Mutating a Minibinder Against a DUF393 Protein

The target was a DUF393 domain-containing protein from a marine metagenome: MKPILIYDGNCGFCLYWINIWKNKTKDRVEYAPYQSVANQFPQISLDQFERSVQLVKPDGEITEGAKAVLQVLAYNPSLVWLLRTYQNCSLFAKVAEVTYYFVAKHRSTLSSVLRWFSKGKLKLDL

The starting binder had 66 residues: DELKEALKIMFKIFDGHYKKHPNAKSYKENKYLKKEFEKAEKEGKSEKDFLKIAVALFHAPVEYAD

Predicted structure:
């Protein structure tokens, strides 16, 4: 059984990130919009799905938010250090979760950042 | 303020990782973002601008991972 990351399929900002994560995790993680699979996960409320991504792991554990994102990314060995830092440094973990929260809250305001990233330029030509 | 101080710590953590596990694109981007942070701090930029730097800081290692 593979882990499944469940995301908001009607959120264009979210889809940008999901496509990047898919590229980095290949076939090791399943990705599904909650609009398609919510009935299969009655333990996760609609409000939870709308609020943040949900990761359902093979052992049945469910995580959300920045923790879920880093757990997904850790399926790429080059990115495991991010999850380990999250686990070993509470300040890093707090910053990661706060960053996720503000990004999710202000996603319409941050749409220009999406165009910046979609050009593949972390050099920040903006 | 709290975001600025957190970013200073995050830059130290990421710099430490790239010294031990070099990835040329990620390291270069991290150095660029550090300069942008220092410039934004000196110019008194808004919380929104620091949030953009935080997003970019977390995005760089993902984008340039093998």
């Amino acid at each position: 059984m593979k882990p499944i990351l469940i995301y908001d399929g009607n959120c264009g900002f979210c889809l940008y990130w999901i496509n990047i994560w898919k590229n980095k995790t290949k076939d090791r993680v399943e990705y599904a919009p909650y609009q398609s699979v919510a009935n299969q996960f009655p333990q996760i409320s609609l409000d939870q799905f709308e609020r943040s991504v949900q990761l359902v792991k093979p052992d049945g554990e469910i995580t959300e938010g920045a923790k879920a994102v880093l757990q997904v990314l850790a399926y790429n060995p080059s990115l495991v250090w991010l999850l380990r830092t999250y686990q070993n440094c509470s300040l890093f973990a707090k910053v990661a979760e706060v960053t996720y929260y503000f990004v999710a809250k202000h996603r319409s305001t941050l749409s220009s950042v999406l165009r910046w990233f979609s050009k593949g330029k972390l050099k920040l030509d903006l | 303020d709290e975001l600025k101080e957190a970013l200073k710590i995050m830059f130290k953590i990421f710099d430490g990782h790239y010294k031990k596990h070099p990835n040329a694109k990620s390291y270069k981007e991290n150095k660029y973002l550090k300069k942008e942070f220092e410039k934004a701090e000196k110019e008194g930029k808004s919380e929104k601008d620091f949030l953009k730097i935080a997003v970019a800081l977390f995005h760089a290692p993902v984008e340039y991972a093998d």

The site was a mostly helical, hydrophobic surface. The binder's first helix lay against target Trp81, Leu91, Phe92 and Val95, its third helix met target Trp17, Leu73, Phe102 and Phe117, and its tail reached target Lys24 and Asn76. All structures and binding outcomes here were computed predictions, never laboratory measurements. Each design was made from, and compared with, the best so far, called the reference.

The first design, I13P+E29D, scored far below the starting binder. In the first helix, Ile13 had rested on target Phe92, while Glu29 in the second only grazed target Leu122 and Leu124. The variant could not be placed reliably. Proline may have disrupted the helix, though its effect was not isolated.

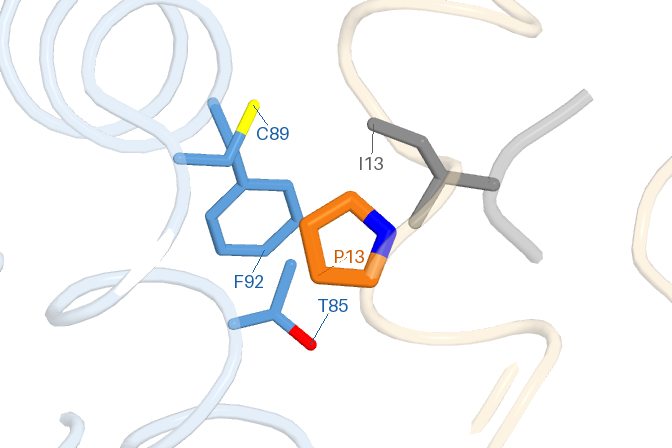
I13P is overlaid on the earlier pose, with the old side chain gray, the new one orange, and target Thr85, Cys89 and Phe92 blue. Dashes in these pictures mark polar contacts in a single prediction; a bond that most other predictions lack is treated as absent in the text.

I13V+D66N scored above the reference and replaced it. The smaller Val13 kept target Phe92 and added Thr85, so a branched hydrophobic side chain still appeared to fit. In the binder's tail, Asp66 had made a backbone hydrogen bond to target Asn76, whereas Asn66 only brushed Asn76 and Ser78. Neither mutation could be credited alone.

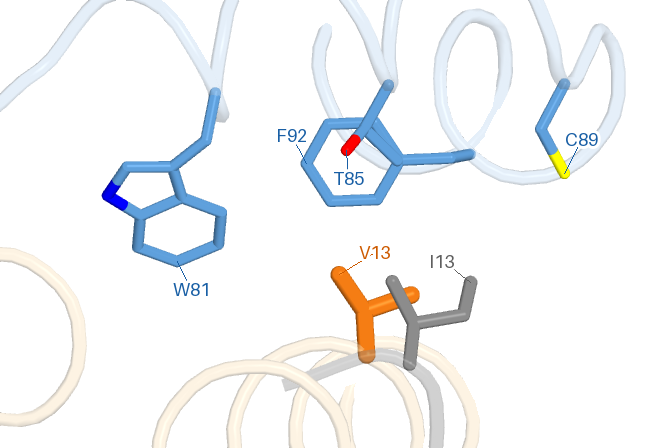
I13V is shown with target Trp81, Thr85 and Phe92.

With V13T+F58A, the design scored far below the reference, and its position on the target became uncertain. Threonine introduced a hydroxyl where valine had met target Thr85 and Phe92. Alanine removed a third-helix ring that had only skimmed target Leu82. Lost hydrophobic packing, at the interface or within the binder, was a plausible cause.

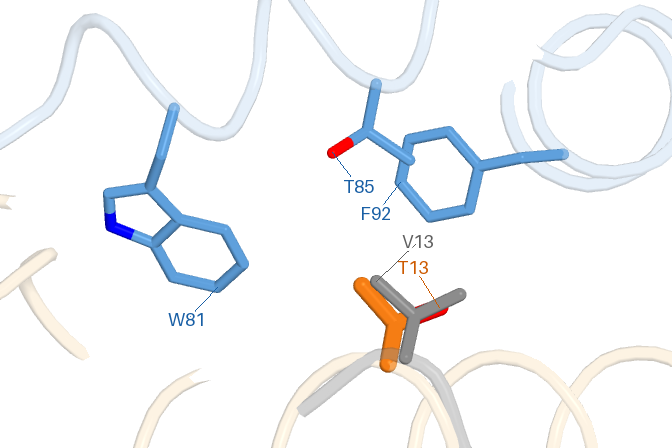
V13T is overlaid on the earlier pose beside target Trp81, Thr85 and Phe92.

V13I+N30T+K52L scored far above the reference and was carried forward. In the third helix, Lys52 had touched target Val113 and Leu126; Leu52 met Val113 and Phe102, a nonpolar patch that probably suited an uncharged side chain. The restored Ile13 kept target Phe92 but lost Thr85, and binder position 30 had no lasting contact before or after. The binder also shifted, bringing its Met10 and Phe14 onto target Phe92, so the gain could not be assigned to one mutation.

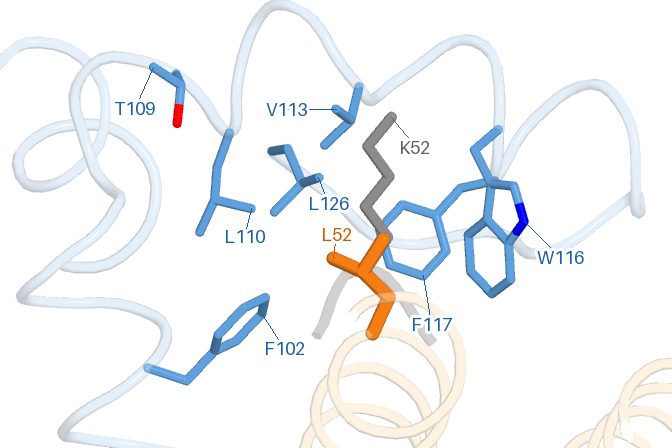
K52L is shown among target Phe102, Val113 and Leu126.

The pair E63A+N66L scored far below the new reference. Binder Glu63 and Asn66 had hydrogen-bonded through their backbones to target Lys24 and Asn76, respectively, and the variant had no dependable pose. Because backbone bonds need no particular side chain, these contacts did not readily explain the drop.

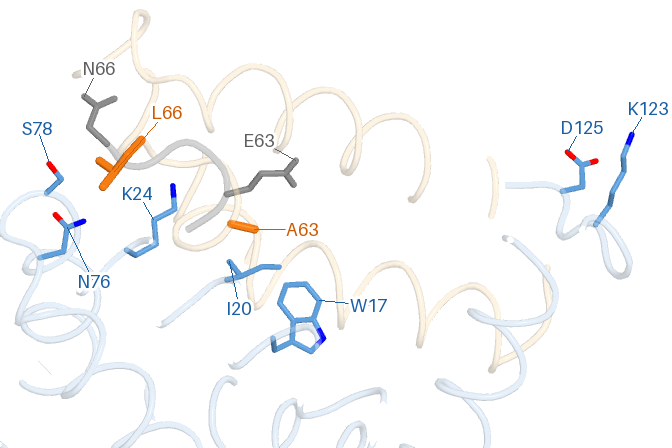
E63A and N66L appear with target Lys24, Asn76 and Ser78.

F14Q+L51V also scored far below the reference. Binder Phe14 had nestled against target Trp81, Leu82 and Phe92, but glutamine found no stable partner. Val51 kept the leucine's contact with target Phe102 and added Val103 and Leu110. The binder moved, and its His17 lost a hydrogen bond to target Trp81. Taking a ring out of an aromatic cluster was the likelier cause.

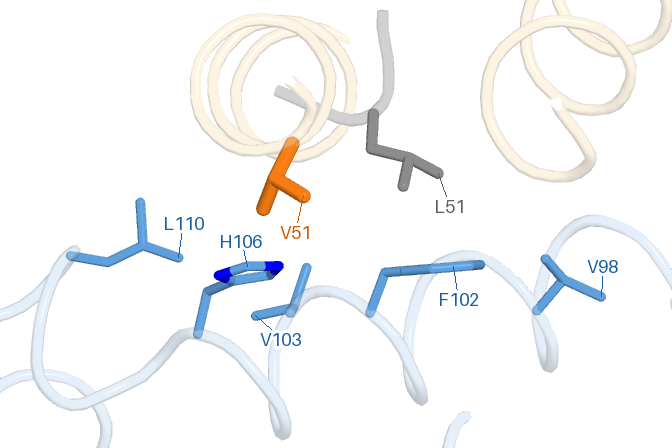
L51V is shown near target Phe102, Val103 and Leu110.

Combining M10Q+P61I+A65L gave a design that scored far below the reference. Binder Met10 had covered target Leu91, Phe92 and Val95, Pro61 had met target Trp81 and Leu82, and Ala65 had touched target Leu79 while its backbone bonded to Lys24. No trustworthy complex emerged. A polar amide on a hydrophobic patch, or crowding near the tail, might have been responsible.

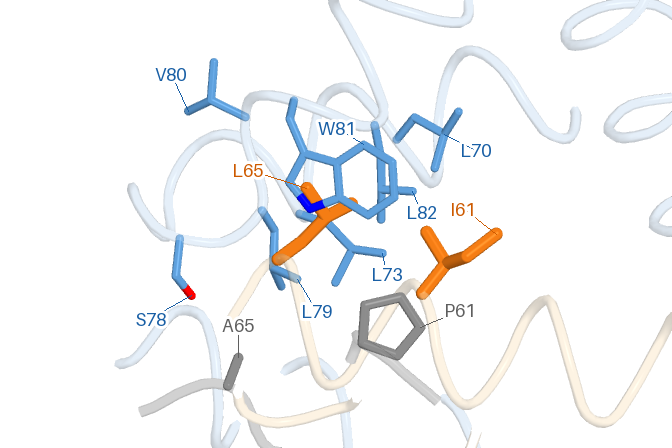
P61I and A65L are overlaid on the earlier pose near target Leu79, Trp81 and Leu82.

D15L+P61A scored above the reference, and both mutations were kept. Binder position 15 made no consistent target contact in either form, and Ala61 retained target Trp81 while giving up Leu82. Elsewhere, binder Glu2 gained packing against target Leu91 and Lys94 and a salt bridge to the latter, while binder Ile9 and Met10 lost contacts. Leucine and alanine favor helices more than aspartate and proline do, so steadier helices may have contributed.

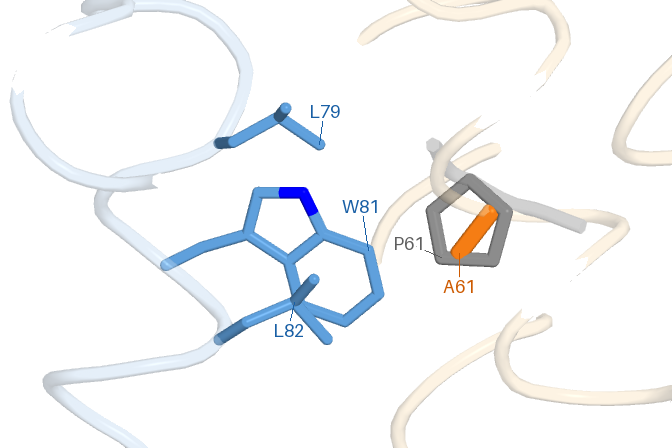
P61A is shown beside target Leu79, Trp81 and Leu82.

The design carrying H17Y+E29D+Y64R scored far below this reference and could not be positioned with confidence. Binder His17 had both packed against and hydrogen-bonded to target Trp81. Binder Glu29 had lacked a regular partner, and Tyr64 had only grazed target Lys24. Losing the histidine's bond was one possible cause, but the three effects were not separated.

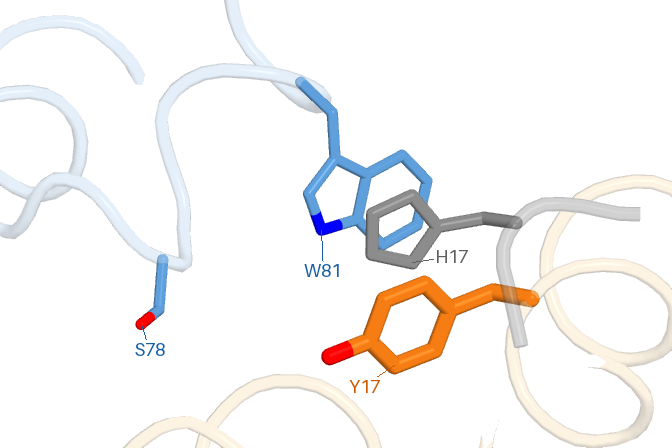
H17Y appears with target Ser78 and Trp81.

E36F+F58W scored far below the reference. In the second helix, Phe36 reached target Leu124, where glutamate had made no lasting contact. Binder Phe58 had by now settled against target Trp17 and Leu73, but tryptophan met Leu70 and Leu82 instead. The pose shifted and binder Glu2 lost its salt bridge, suggesting that the added bulk did not fit the earlier arrangement.

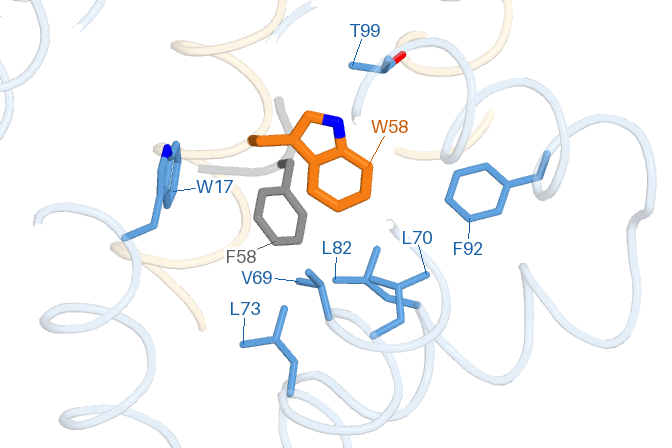
F58W is shown among target Trp17, Leu70, Leu73 and Leu82.

H17Y+V55S+H59D scored about level with the reference and was not adopted. Tyr17 still lay against target Trp81, without the hydrogen bond. Binder Val55 and His59 had both met target Trp17 and Phe117. Ser55 merely brushed target Thr99 and Val103, while Asp59 kept Trp17 but lost Phe117 and a hydrogen bond to Tyr16. New packing by binder Ile9, Met10 and Ala54 may have compensated. H17Y was thus tolerated here, weakening the case against it in the earlier combination.

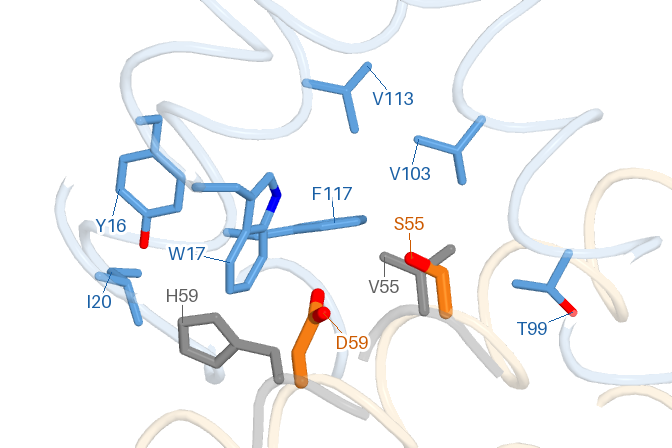
V55S and H59D are shown with target Tyr16, Trp17, Thr99 and Phe117.

With A6L+V62Y, the binder scored far below the reference. Its Ala6 had fitted against target Leu91 and Val95, and its Val62 against target Leu73 and Leu79. Both replacements were larger and may have held the helices away from the surface, although no reliable pose was available to show this.

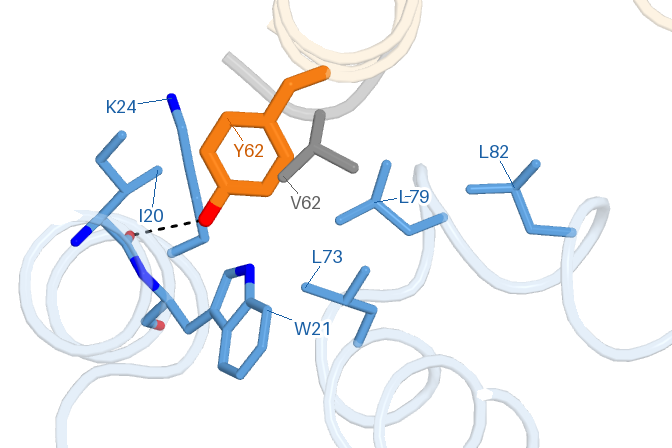
V62Y appears among target Trp21, Leu73 and Leu79.

E2Y+K48G scored much the same as the reference, which stayed in place. Tyr2 gave up the salt bridge but still lay along target Leu91 and Lys94, and added Val95. Binder Lys48 had leaned on target Phe102, which glycine scarcely reached. Extra nonpolar contact may have offset these losses.

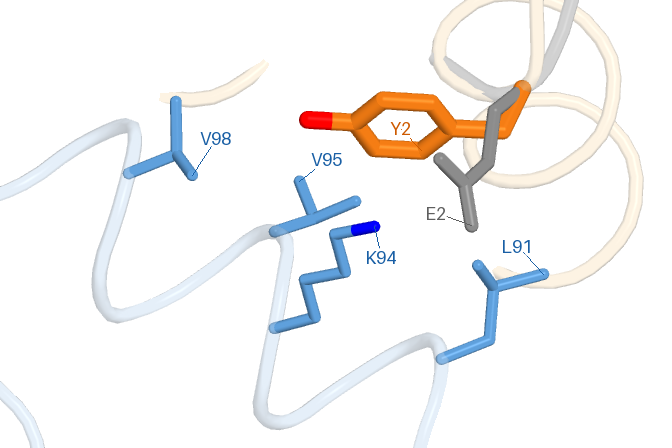
E2Y is shown with target Leu91, Lys94 and Val95.

Y32S+K48R+E63M likewise scored on a par with the reference and was set aside. Binder position 32 had no persistent contact either way, and Arg48 met target Phe102 as lysine had. Met63 preserved the backbone bond to target Lys24 and added packing against Ile20, suggesting that the glutamate's charge was dispensable.

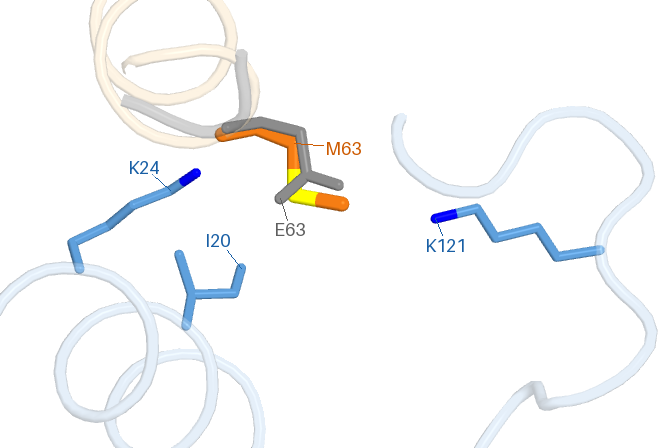
E63M is shown beside target Ile20 and Lys24.

The combination F14L+L51Y scored far below the reference. Leu14 held target Trp81 but lost Leu82 and Phe92. Tyr51 kept target Thr99 and Phe102 and added Val98, while neighboring binder Leu52 left target Phe102 for Leu110. As with glutamine, the result suggested that position 14 needed the phenylalanine's broad ring, although position 51 had changed on both occasions.

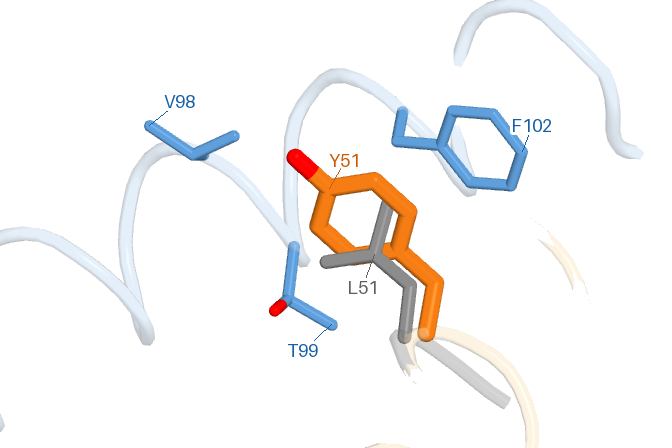
L51Y appears with target Val98, Thr99 and Phe102.

F58Y+A61G scored below the reference. The ring at binder position 58 left target Trp17 and Leu73 for Phe92, Ala96 and Thr99, hydrogen-bonding to the Ala96 backbone. Gly61 lost the alanine's contact with target Trp81 and only skimmed Leu79, and the salt bridge from binder Glu2 disappeared. The new bond apparently did not make up for these losses or for glycine's flexibility in a helix.

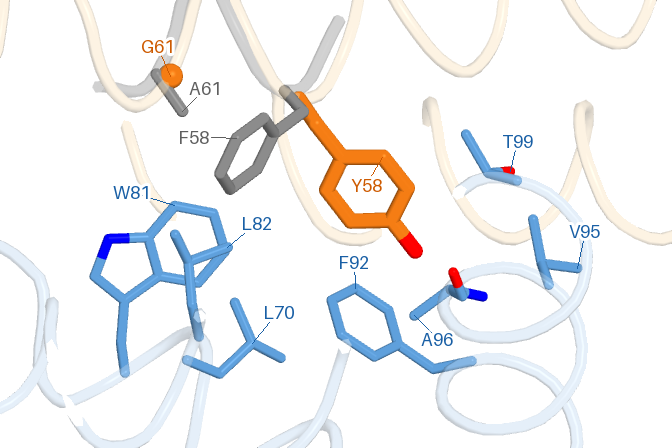
F58Y and A61G are shown with target Trp81, Phe92, Ala96 and Thr99.

The best design overall was therefore the one produced by D15L+P61A. It differed from the starting binder by D15L+N30T+K52L+P61A+D66N, scored far above it and had a confidently predicted interface: DELKEALKIMFKIFLGHYKKHPNAKSYKETKYLKKEFEKAEKEGKSEKDFLLIAVALFHAAVEYAN

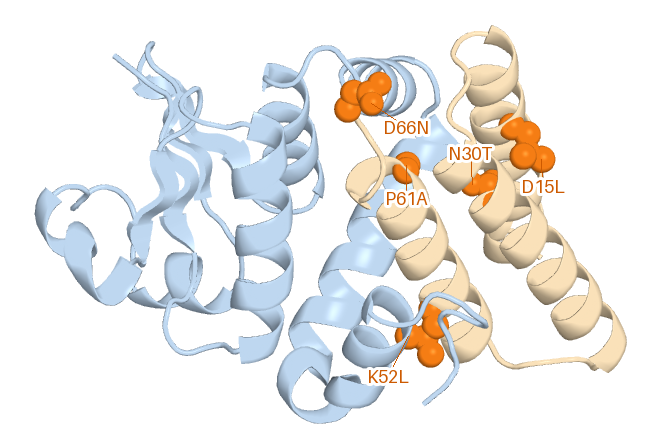
The final complex is shown with the target pale blue, the binder pale orange and side chains that differ from the start as orange spheres.

Taken together, the predictions favored two helices with closely fitted hydrophobic faces, although mutations always came in groups and each preference remained an inference. In the binder's first helix, they favored a small Ala6 against target Leu91 and Val95, nonpolar Met10 and isoleucine or valine at position 13 near target Phe92 and Thr85, and Phe14 against target Trp81, Leu82 and Phe92. In the third, they favored leucines at 51 and 52 on target Phe102, Phe58 against target Trp17 and Leu73, and compact Ala61 and Val62, followed by backbone hydrogen bonds to target Lys24 and Asn76.

Binder positions 2, 17, 48, 55, 59 and 63 accepted other side chains in some combinations. The predictions disfavored designs that put proline at 13 or glycine at 61, made 10, 13 or 14 polar, enlarged 6 and 62, replaced Phe14 or Phe58, or placed leucine in the tail at 65 or 66.